Editing a nanobody against a protein adenylyltransferase

The target, a protein adenylyltransferase or one domain of it: MEDLKKIIVPVLRRYGVRRAAVFGSFARGEAREDSDLDIIVEFEEGRSLLDLAGLKVELEDVLGRRVDVVTYGSLHPLLRERVLKEEKRIL

The starting nanobody, numbered sequentially rather than by an antibody scheme: QVQLVESGGGLVQAGGSLRLSCAASGSISRIHAMGWYRQAPGKQRELVAAINKRGTGVYADSVKGRFTLSRDNAKNTVYLQMNSLKPEDTAVYYCNVGSLGEYWGQGTQVTVSS

Predicted structure:
Amino acid sequence: MEDLKKIIVPVLRRYGVRRAAVFGSFARGEAREDSDLDIIVEFEEGRSLLDLAGLKVELEDVLGRRVDVVTYGSLHPLLRERVLKEEKRIL
Amino acid sequence: QVQLVESGGGLVQAGGSLRLSCAASGSISRIHAMGWYRQAPGKQRELVAAINKRGTGVYADSVKGRFTLSRDNAKNTVYLQMNSLKPEDTAVYYCNVGSLGEYWGQGTQVTVSS
């Protein structure tokens, strides 16, 4: 987690992310070598879907694995409680 | 203080190709992602493709395999190569860059006839 955080946080800051957490298998300590990384973010004002898409591909480039990036405002209500219960803050 | 110049739209037959260009200038040092949106009449604007400074792109499912986004960092220009065009690709195409929020220029019209 701390090594992952050192790689991810600089990228998040370049894309204007002000709050972020991991969820899913990485948050549960169940991640495998081929696990996707699930990240939820909150952008600063003035960021858009283009920034989200750019962030996803940049994180995939630096980590060499698939990354799913979502925002707190885009969570389906049925998933929101689950994600918020298991998330581990990284930024 | 970022200027975007879009070009390359036009009328084309189904199955044809077009190449869109977008050159960025001004205060561009904070731009990490560039890309294209489109808006058809009566529909919401949708993200078509985005590309980072390393040249890695991501595409809407509806255009994967048909559209290719490329970037010339020296010119701060992105190109959208649109192949195998379909009538449902008809829209105004808007270039945009990260951190500009909801700024929209005139766009460039793409019309695909059957």

The target site combines helical residues (R14, Y15 and much of L49 to V62) with a loop, G46 to S48. Initially, the binder's CDR1 meets target R14 and Y15, its framework covers L49 and L50, CDR2 lies along A53 to D61, and CDR3 reaches G46 and D51. All structures and outcomes here are computed predictions, unverified by measurement. Every edit is to the binder.

Q: Round 1 makes T56S/V58M in CDR2. T56 rests against target V57 and hydrogen-bonds to D61, while V58 touches target A53 and V57. Is affinity predicted to rise or fall relative to the starting design?

A: Predicted affinity rises, and both edits are carried forward. S56 keeps only the hydrogen bond, and M58 lies against target A53 and K56. Flexible methionine may fit this helix face better, though neither edit is tried alone.

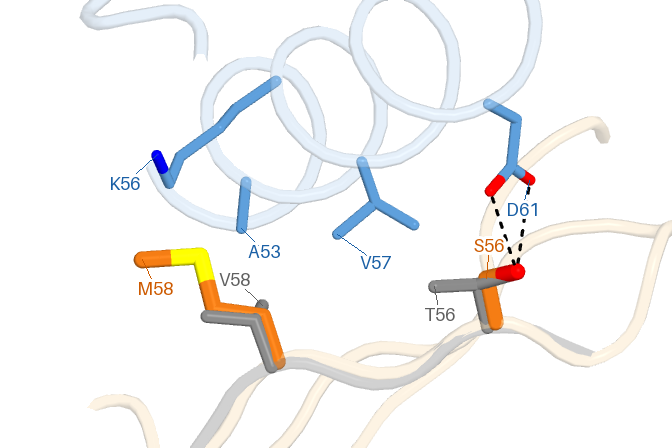
T56S/V58M beside target A53, K56, V57 and D61, with old side chains gray, new ones orange and target residues blue. These views use one predicted model apiece and draw its polar contacts as dashes; the description keeps to bonds found in a majority of the models.

Q: Round 2 makes L100D in CDR3, where leucine grazes target G46. True or false: relative to the best design so far, this is predicted to favor binding.

A: False; it is expected to disfavor binding. D100 brushes target R47, and binder S99 loses its backbone hydrogen bond to target D51. A negative charge may sit poorly near target E44 and E45.

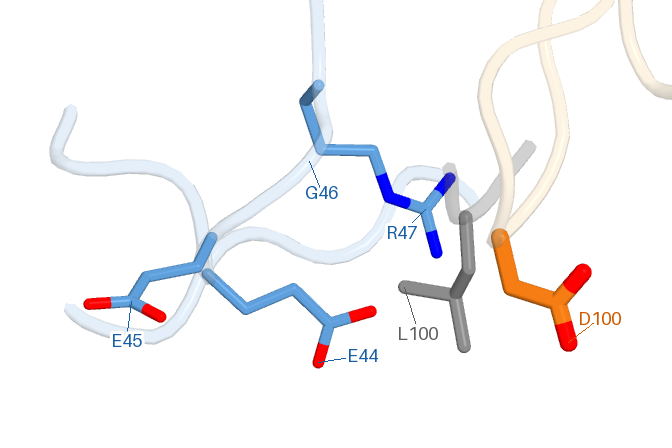
L100D with target E44, E45, G46 and R47.

Q: Round 3 makes A33Y/G101L. In CDR1, A33 lightly touches target Y15, L50 and G54; in CDR3, G101 now just skims target G46. Is modelled binding tightened or loosened?

A: Greatly loosened, by the look of it, with no reliable placement on the target. Both edits add bulk close to the target, so crowding at either position is plausible.

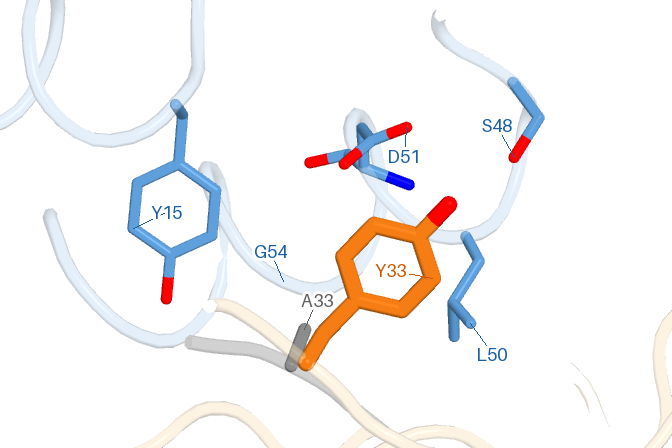
A33Y overlaid on the earlier pose, with target Y15, L50 and G54.

Q: Round 4 makes G98T/G101Y in CDR3. G98 sits lightly against target R47, L50 and D51, and G101 against G46. Where is this variant predicted to land relative to the best design so far?

A: Far below it, and its binding geometry is uncertain. Replacing glycines takes up space and restricts the backbone, which may distort the loop.

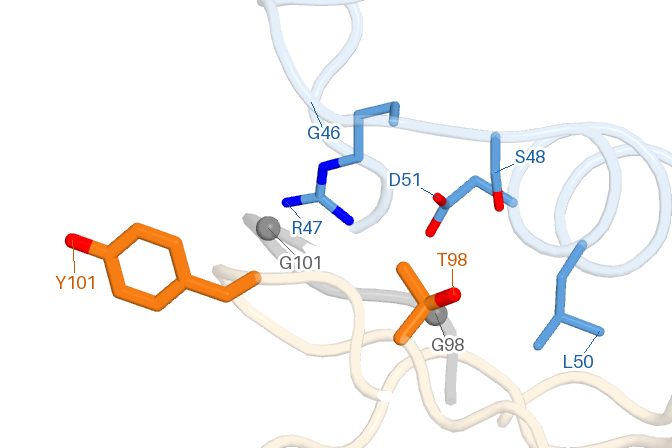
G98T/G101Y overlaid on the earlier pose, with target G46, R47, L50 and D51.

Q: Round 5 makes N52D/N96F. In CDR2, N52 hydrogen-bonds to target E58 and D61; in CDR3, N96 grazes target L50. Does this represent a predicted improvement in binding?

A: No, a large regression, with no dependable pose. Aspartate would replace a hydrogen-bond donor with a negative charge facing acidic residues, although the bulky phenylalanine could also be responsible.

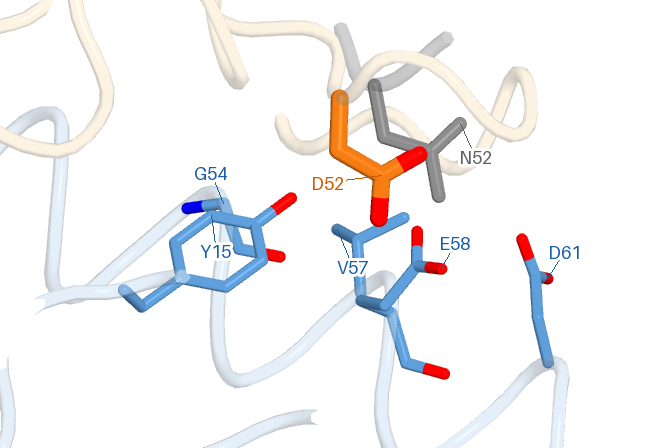
N52D overlaid on the earlier pose, with target V57, E58 and D61.

Q: Round 6 makes L100F, again replacing the leucine that skims target G46. Is this variant predicted to bind more strongly?

A: Yes, it appears to, and L100F is carried forward. F100 has no lasting target contact, but binder S99 gains a hydrogen bond to target R47. Binder R30 also approaches R47, an unfavorable pairing of like charges. The benefit may be indirect, through the shape of CDR3.

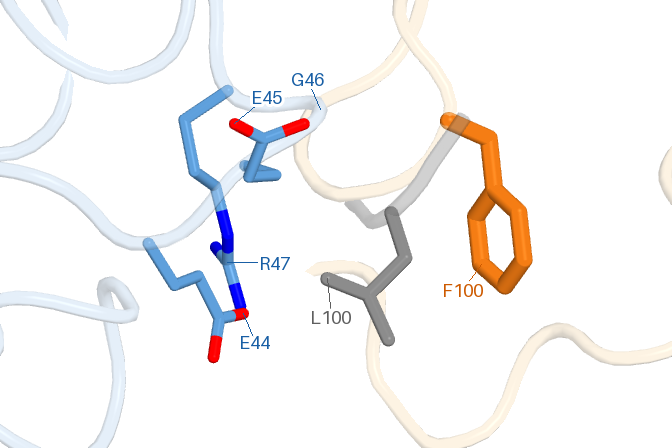
L100F with target E44, E45, G46 and R47.

Q: Round 7 makes R54Q/G57I in CDR2. R54 forms a salt bridge with target E58 and leans on D61, while G57 brushes target V57. Does the variant gain or lose predicted affinity?

A: It loses a great deal and cannot be placed with confidence. Glutamine gives up the charge that complements this acidic patch, and isoleucine may strain a loop suited to glycine.

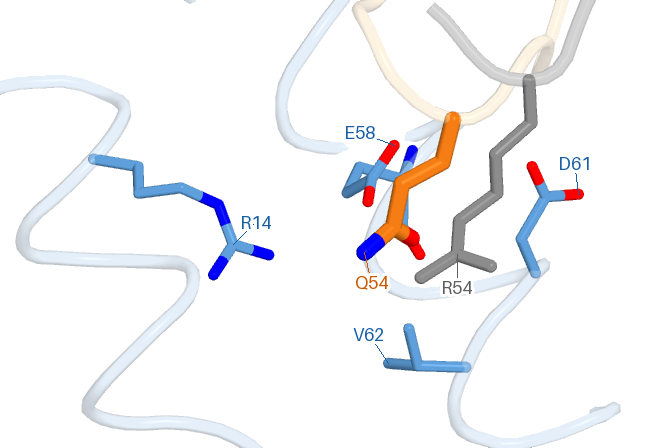
R54Q overlaid on the earlier pose, with target R14, E58, D61 and V62.

Q: Round 8 makes R54Y/N96R. R54 pairs with target E58 and touches D61, and N96 now rests against target L50. True or false: these edits are expected to favor binding.

A: False; they are predicted to disfavor it heavily, leaving the pose unresolved. Tyrosine cannot form the salt bridge, and arginine brings a long, charged chain toward a hydrophobic leucine. Either could explain the drop.

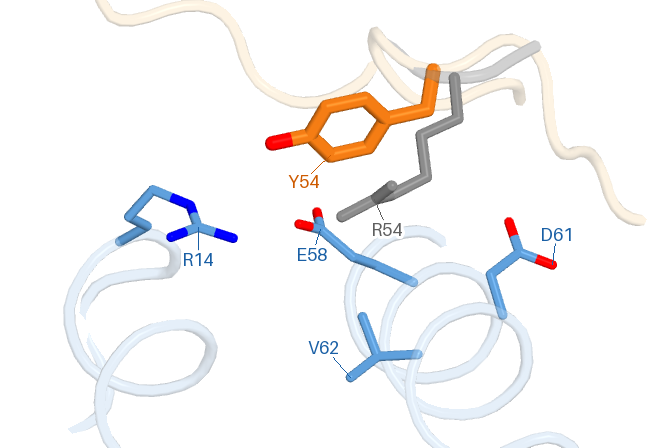
R54Y with target R14, E58, D61 and V62.

Q: Round 9 makes N52I, replacing the amide that hydrogen-bonds to target E58 and D61. Is predicted binding tighter or looser?

A: Much looser, it seems, and no trustworthy pose emerges. Isoleucine is similar in size, but its side chain cannot donate hydrogen bonds. Like aspartate in round 5, it probably leaves the target's carboxylates without their partner.

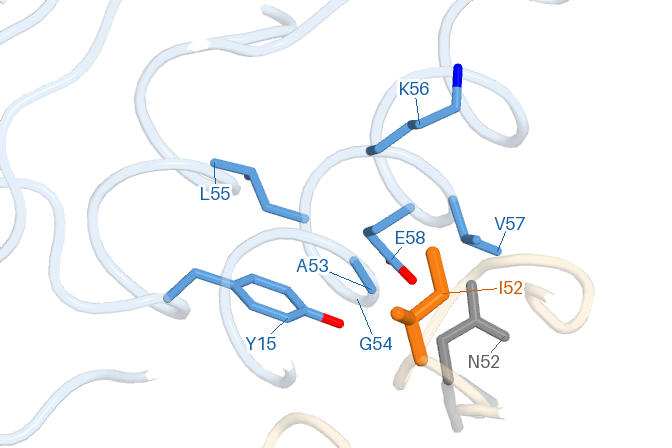
N52I overlaid on the earlier pose, with target G54, V57 and E58.

Q: Round 10 makes H32D in CDR1, where histidine lies against target R14 and Y15. Where do the predictions place it relative to the best design so far?

A: On par, so the edit is not kept. D32 retains those contacts and adds a salt bridge to target R14, while binder R30 no longer sits close to target R47. These changes look helpful, so the contacts do not explain the tie.

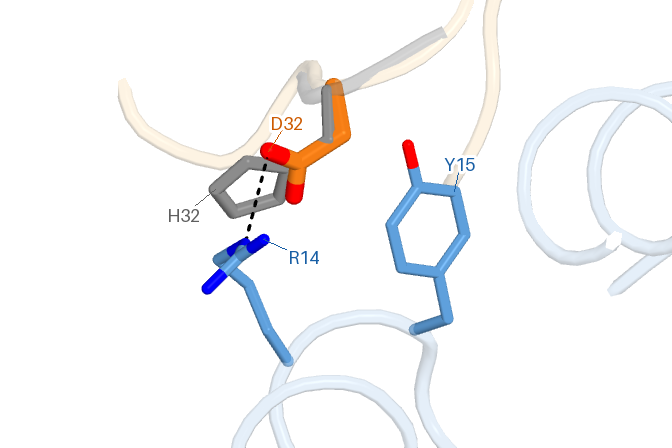
H32D with target R14 and Y15.

Q: Round 11 makes M34V/E102R. In CDR1, M34 has only marginal contact with target L50, as does E102 in CDR3 with target G46. Is modelled binding improved?

A: No, it regresses sharply, with no convincing pose. Residue 34 usually points into a nanobody's core, so valine may disturb the fold. Alternatively, the reversed charge at 102 may repel target R47.

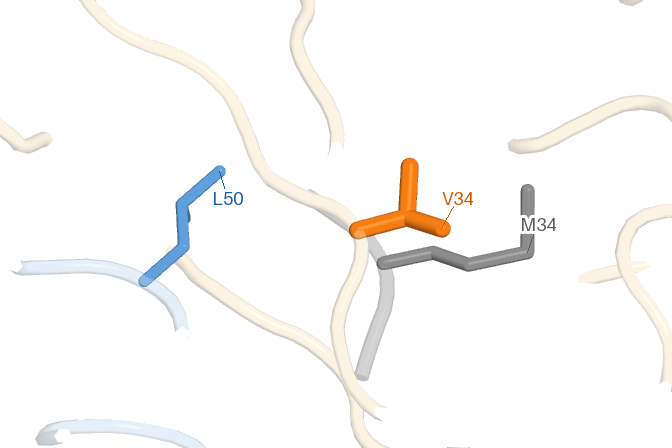
M34V with target L50.

Q: Round 12 makes G101T, where glycine skims target G46 and S48. Is stronger binding predicted?

A: No, it appears comparable, and glycine stays. T101 hydrogen-bonds to the backbone of target G46 and nestles against S48, while binder L47 gains contact with target L50. Lost flexibility may offset these gains. Glycine is evidently not essential here, though the larger residues of rounds 3 and 4 might still be too big.

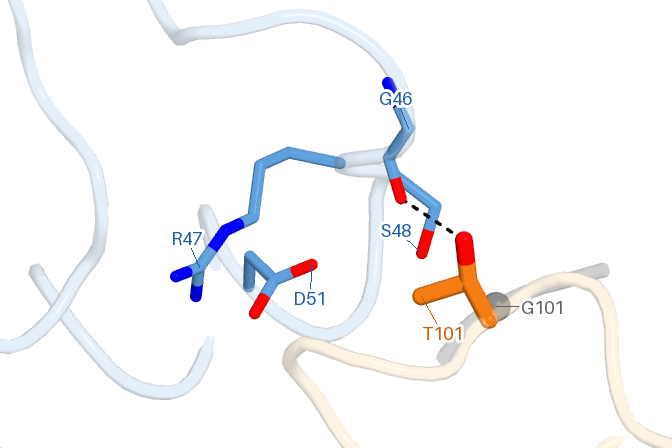
G101T with target G46, R47, S48 and D51.

Q: Round 13 makes V97S in CDR3, where valine grazes target L50. Does predicted affinity go up or down?

A: It goes far down. S97 still grazes target L50, but binder S99 loses its hydrogen bonds to target R47 and D51. Valine probably braces CDR3 from within, a job that small, polar serine does poorly.

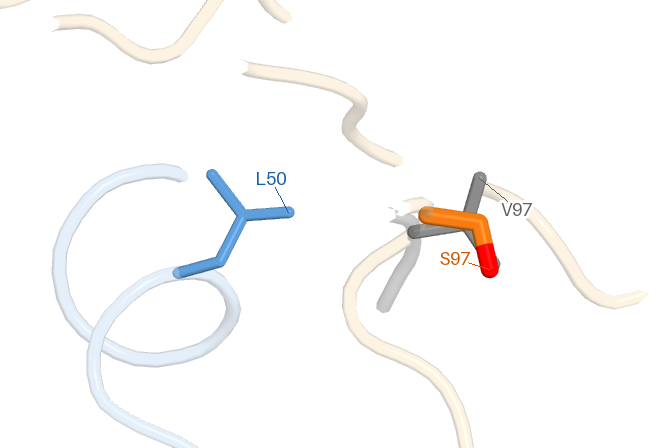
V97S with target L50.

Q: Round 14 makes H32F/G35E. H32 contacts target R14 and Y15, and G35, also in CDR1, lightly touches target L50. True or false: this pair is predicted to favor binding.

A: False; it is expected to disfavor binding strongly, and the pose becomes unreliable. Glutamate would push bulk and charge toward target L50, though a cost from phenylalanine cannot be excluded.

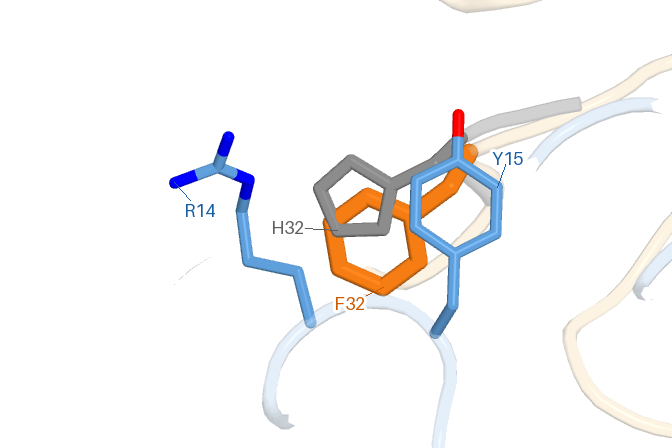
H32F overlaid on the earlier pose, with target R14 and Y15.

Q: Round 15 makes G35A alone, adding a methyl group where glycine skims target L50. Does the modelled grip tighten or loosen?

A: It appears to loosen drastically, with no credible placement. The absence of a side chain at binder position 35 probably leaves room for target L50. If even alanine crowds it, glutamate could account for round 14.

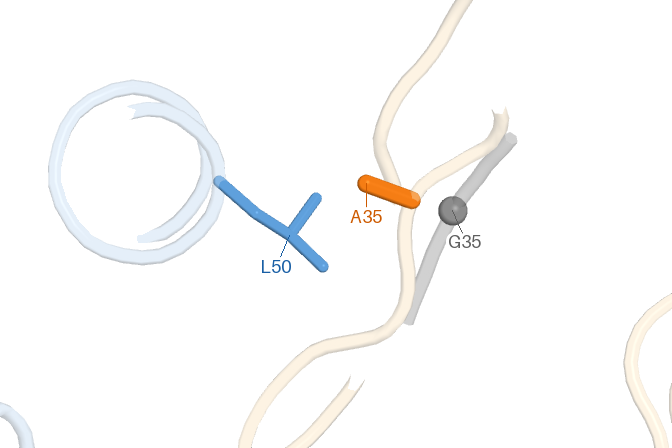
G35A overlaid on the earlier pose, with target L50.

Q: Round 16 makes N96L, where asparagine rests against target L50. Does it land above or below the best design so far in the predictions?

A: Far below, without a well-defined pose. Leucine might seem a natural partner for leucine, but asparagine's compact, flat amide may fit the space better or support CDR3 through hydrogen bonds.

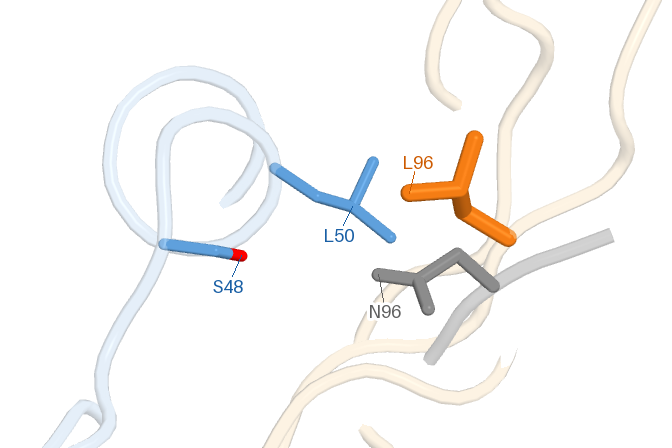
N96L with target S48 and L50.

Q: Round 17 makes S56A/E102W. S56 hydrogen-bonds to target D61, and E102 brushes target G46. Is this a predicted improvement in binding?

A: No, a steep regression. A56 touches target D61 without the hydrogen bond, W102 lies against target G46, and binder R54 gains a salt bridge to D61. The lost hydroxyl or the loss of E102's charge may outweigh these gains, but the edits cannot be separated.

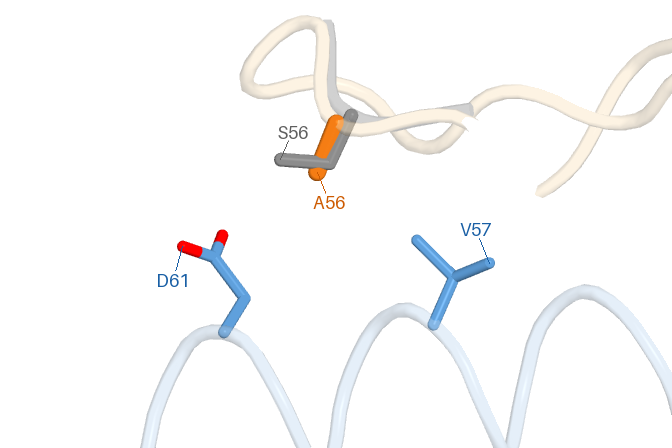
S56A with target V57 and D61.

Q: Round 18 makes R54E/N96H. R54 bridges to target E58 and touches D61, while N96 contacts target L50. Is the variant expected to bind more strongly?

A: No, it appears to bind far more weakly. E54 loses the salt bridge and only grazes target D61. H96 keeps contact with target L50, and binder G101 gains a backbone hydrogen bond with target G46. Repulsion from the acidic patch is a likely cause, though histidine may contribute.

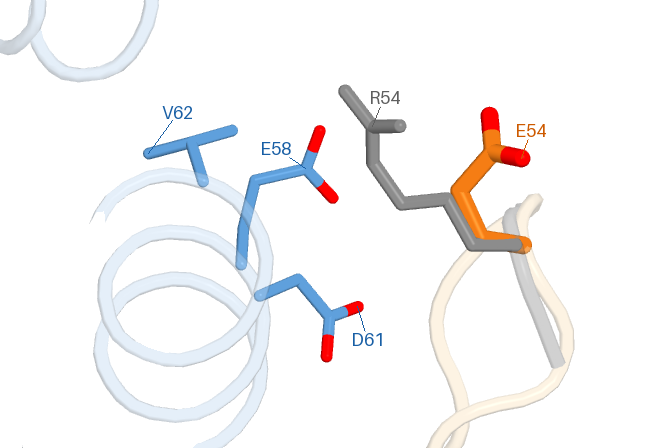
R54E with target E58, D61 and V62.

The best design overall comes from round 6 and carries T56S/V58M/L100F. It is predicted to bind better than the start, with moderate confidence in its interface.

Its sequence: QVQLVESGGGLVQAGGSLRLSCAASGSISRIHAMGWYRQAPGKQRELVAAINKRGSGMYADSVKGRFTLSRDNAKNTVYLQMNSLKPEDTAVYYCNVGSFGEYWGQGTQVTVSS

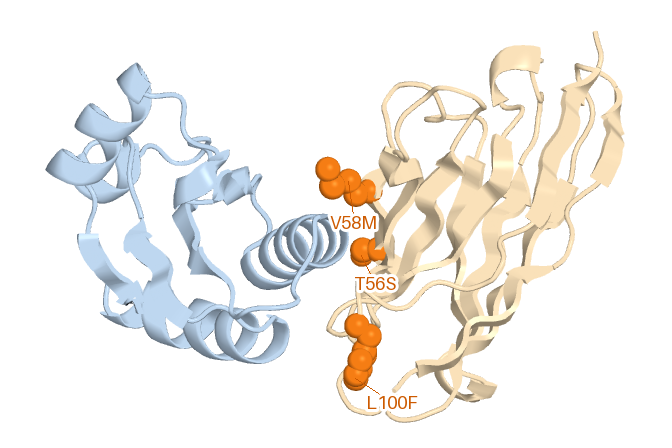
The final complex, with the target pale blue, the binder pale orange and side chains that differ from the start as orange spheres.

The predictions favor a binder that makes room for target L50 and offers hydrogen-bond donors to target E58 and D61. Around L50, they favor binder Y37, which touches it and hydrogen-bonds to its backbone, along with glycine at 35 and asparagine at 96; binder L47 covers target L49. Y37 and L47 are never varied. At the acidic patch, binder N52 has the clearest support, with positive R54 and the S56 hydroxyl also favored, though those are only replaced in paired edits. Binder M58 supplies nonpolar contact with target A53 and K56.

In CDR3, the predictions favor hydrophobic V97 and aromatic F100, apparently to position S99 against target R47 and D51. Binder position 32 tolerates aspartate and position 101 threonine, without gain. They argue against a side chain at 35, leucine or larger residues at 96, a nonpolar residue at 52, serine at 97 and aspartate at 100, and probably against negative charge facing target E58 and D61.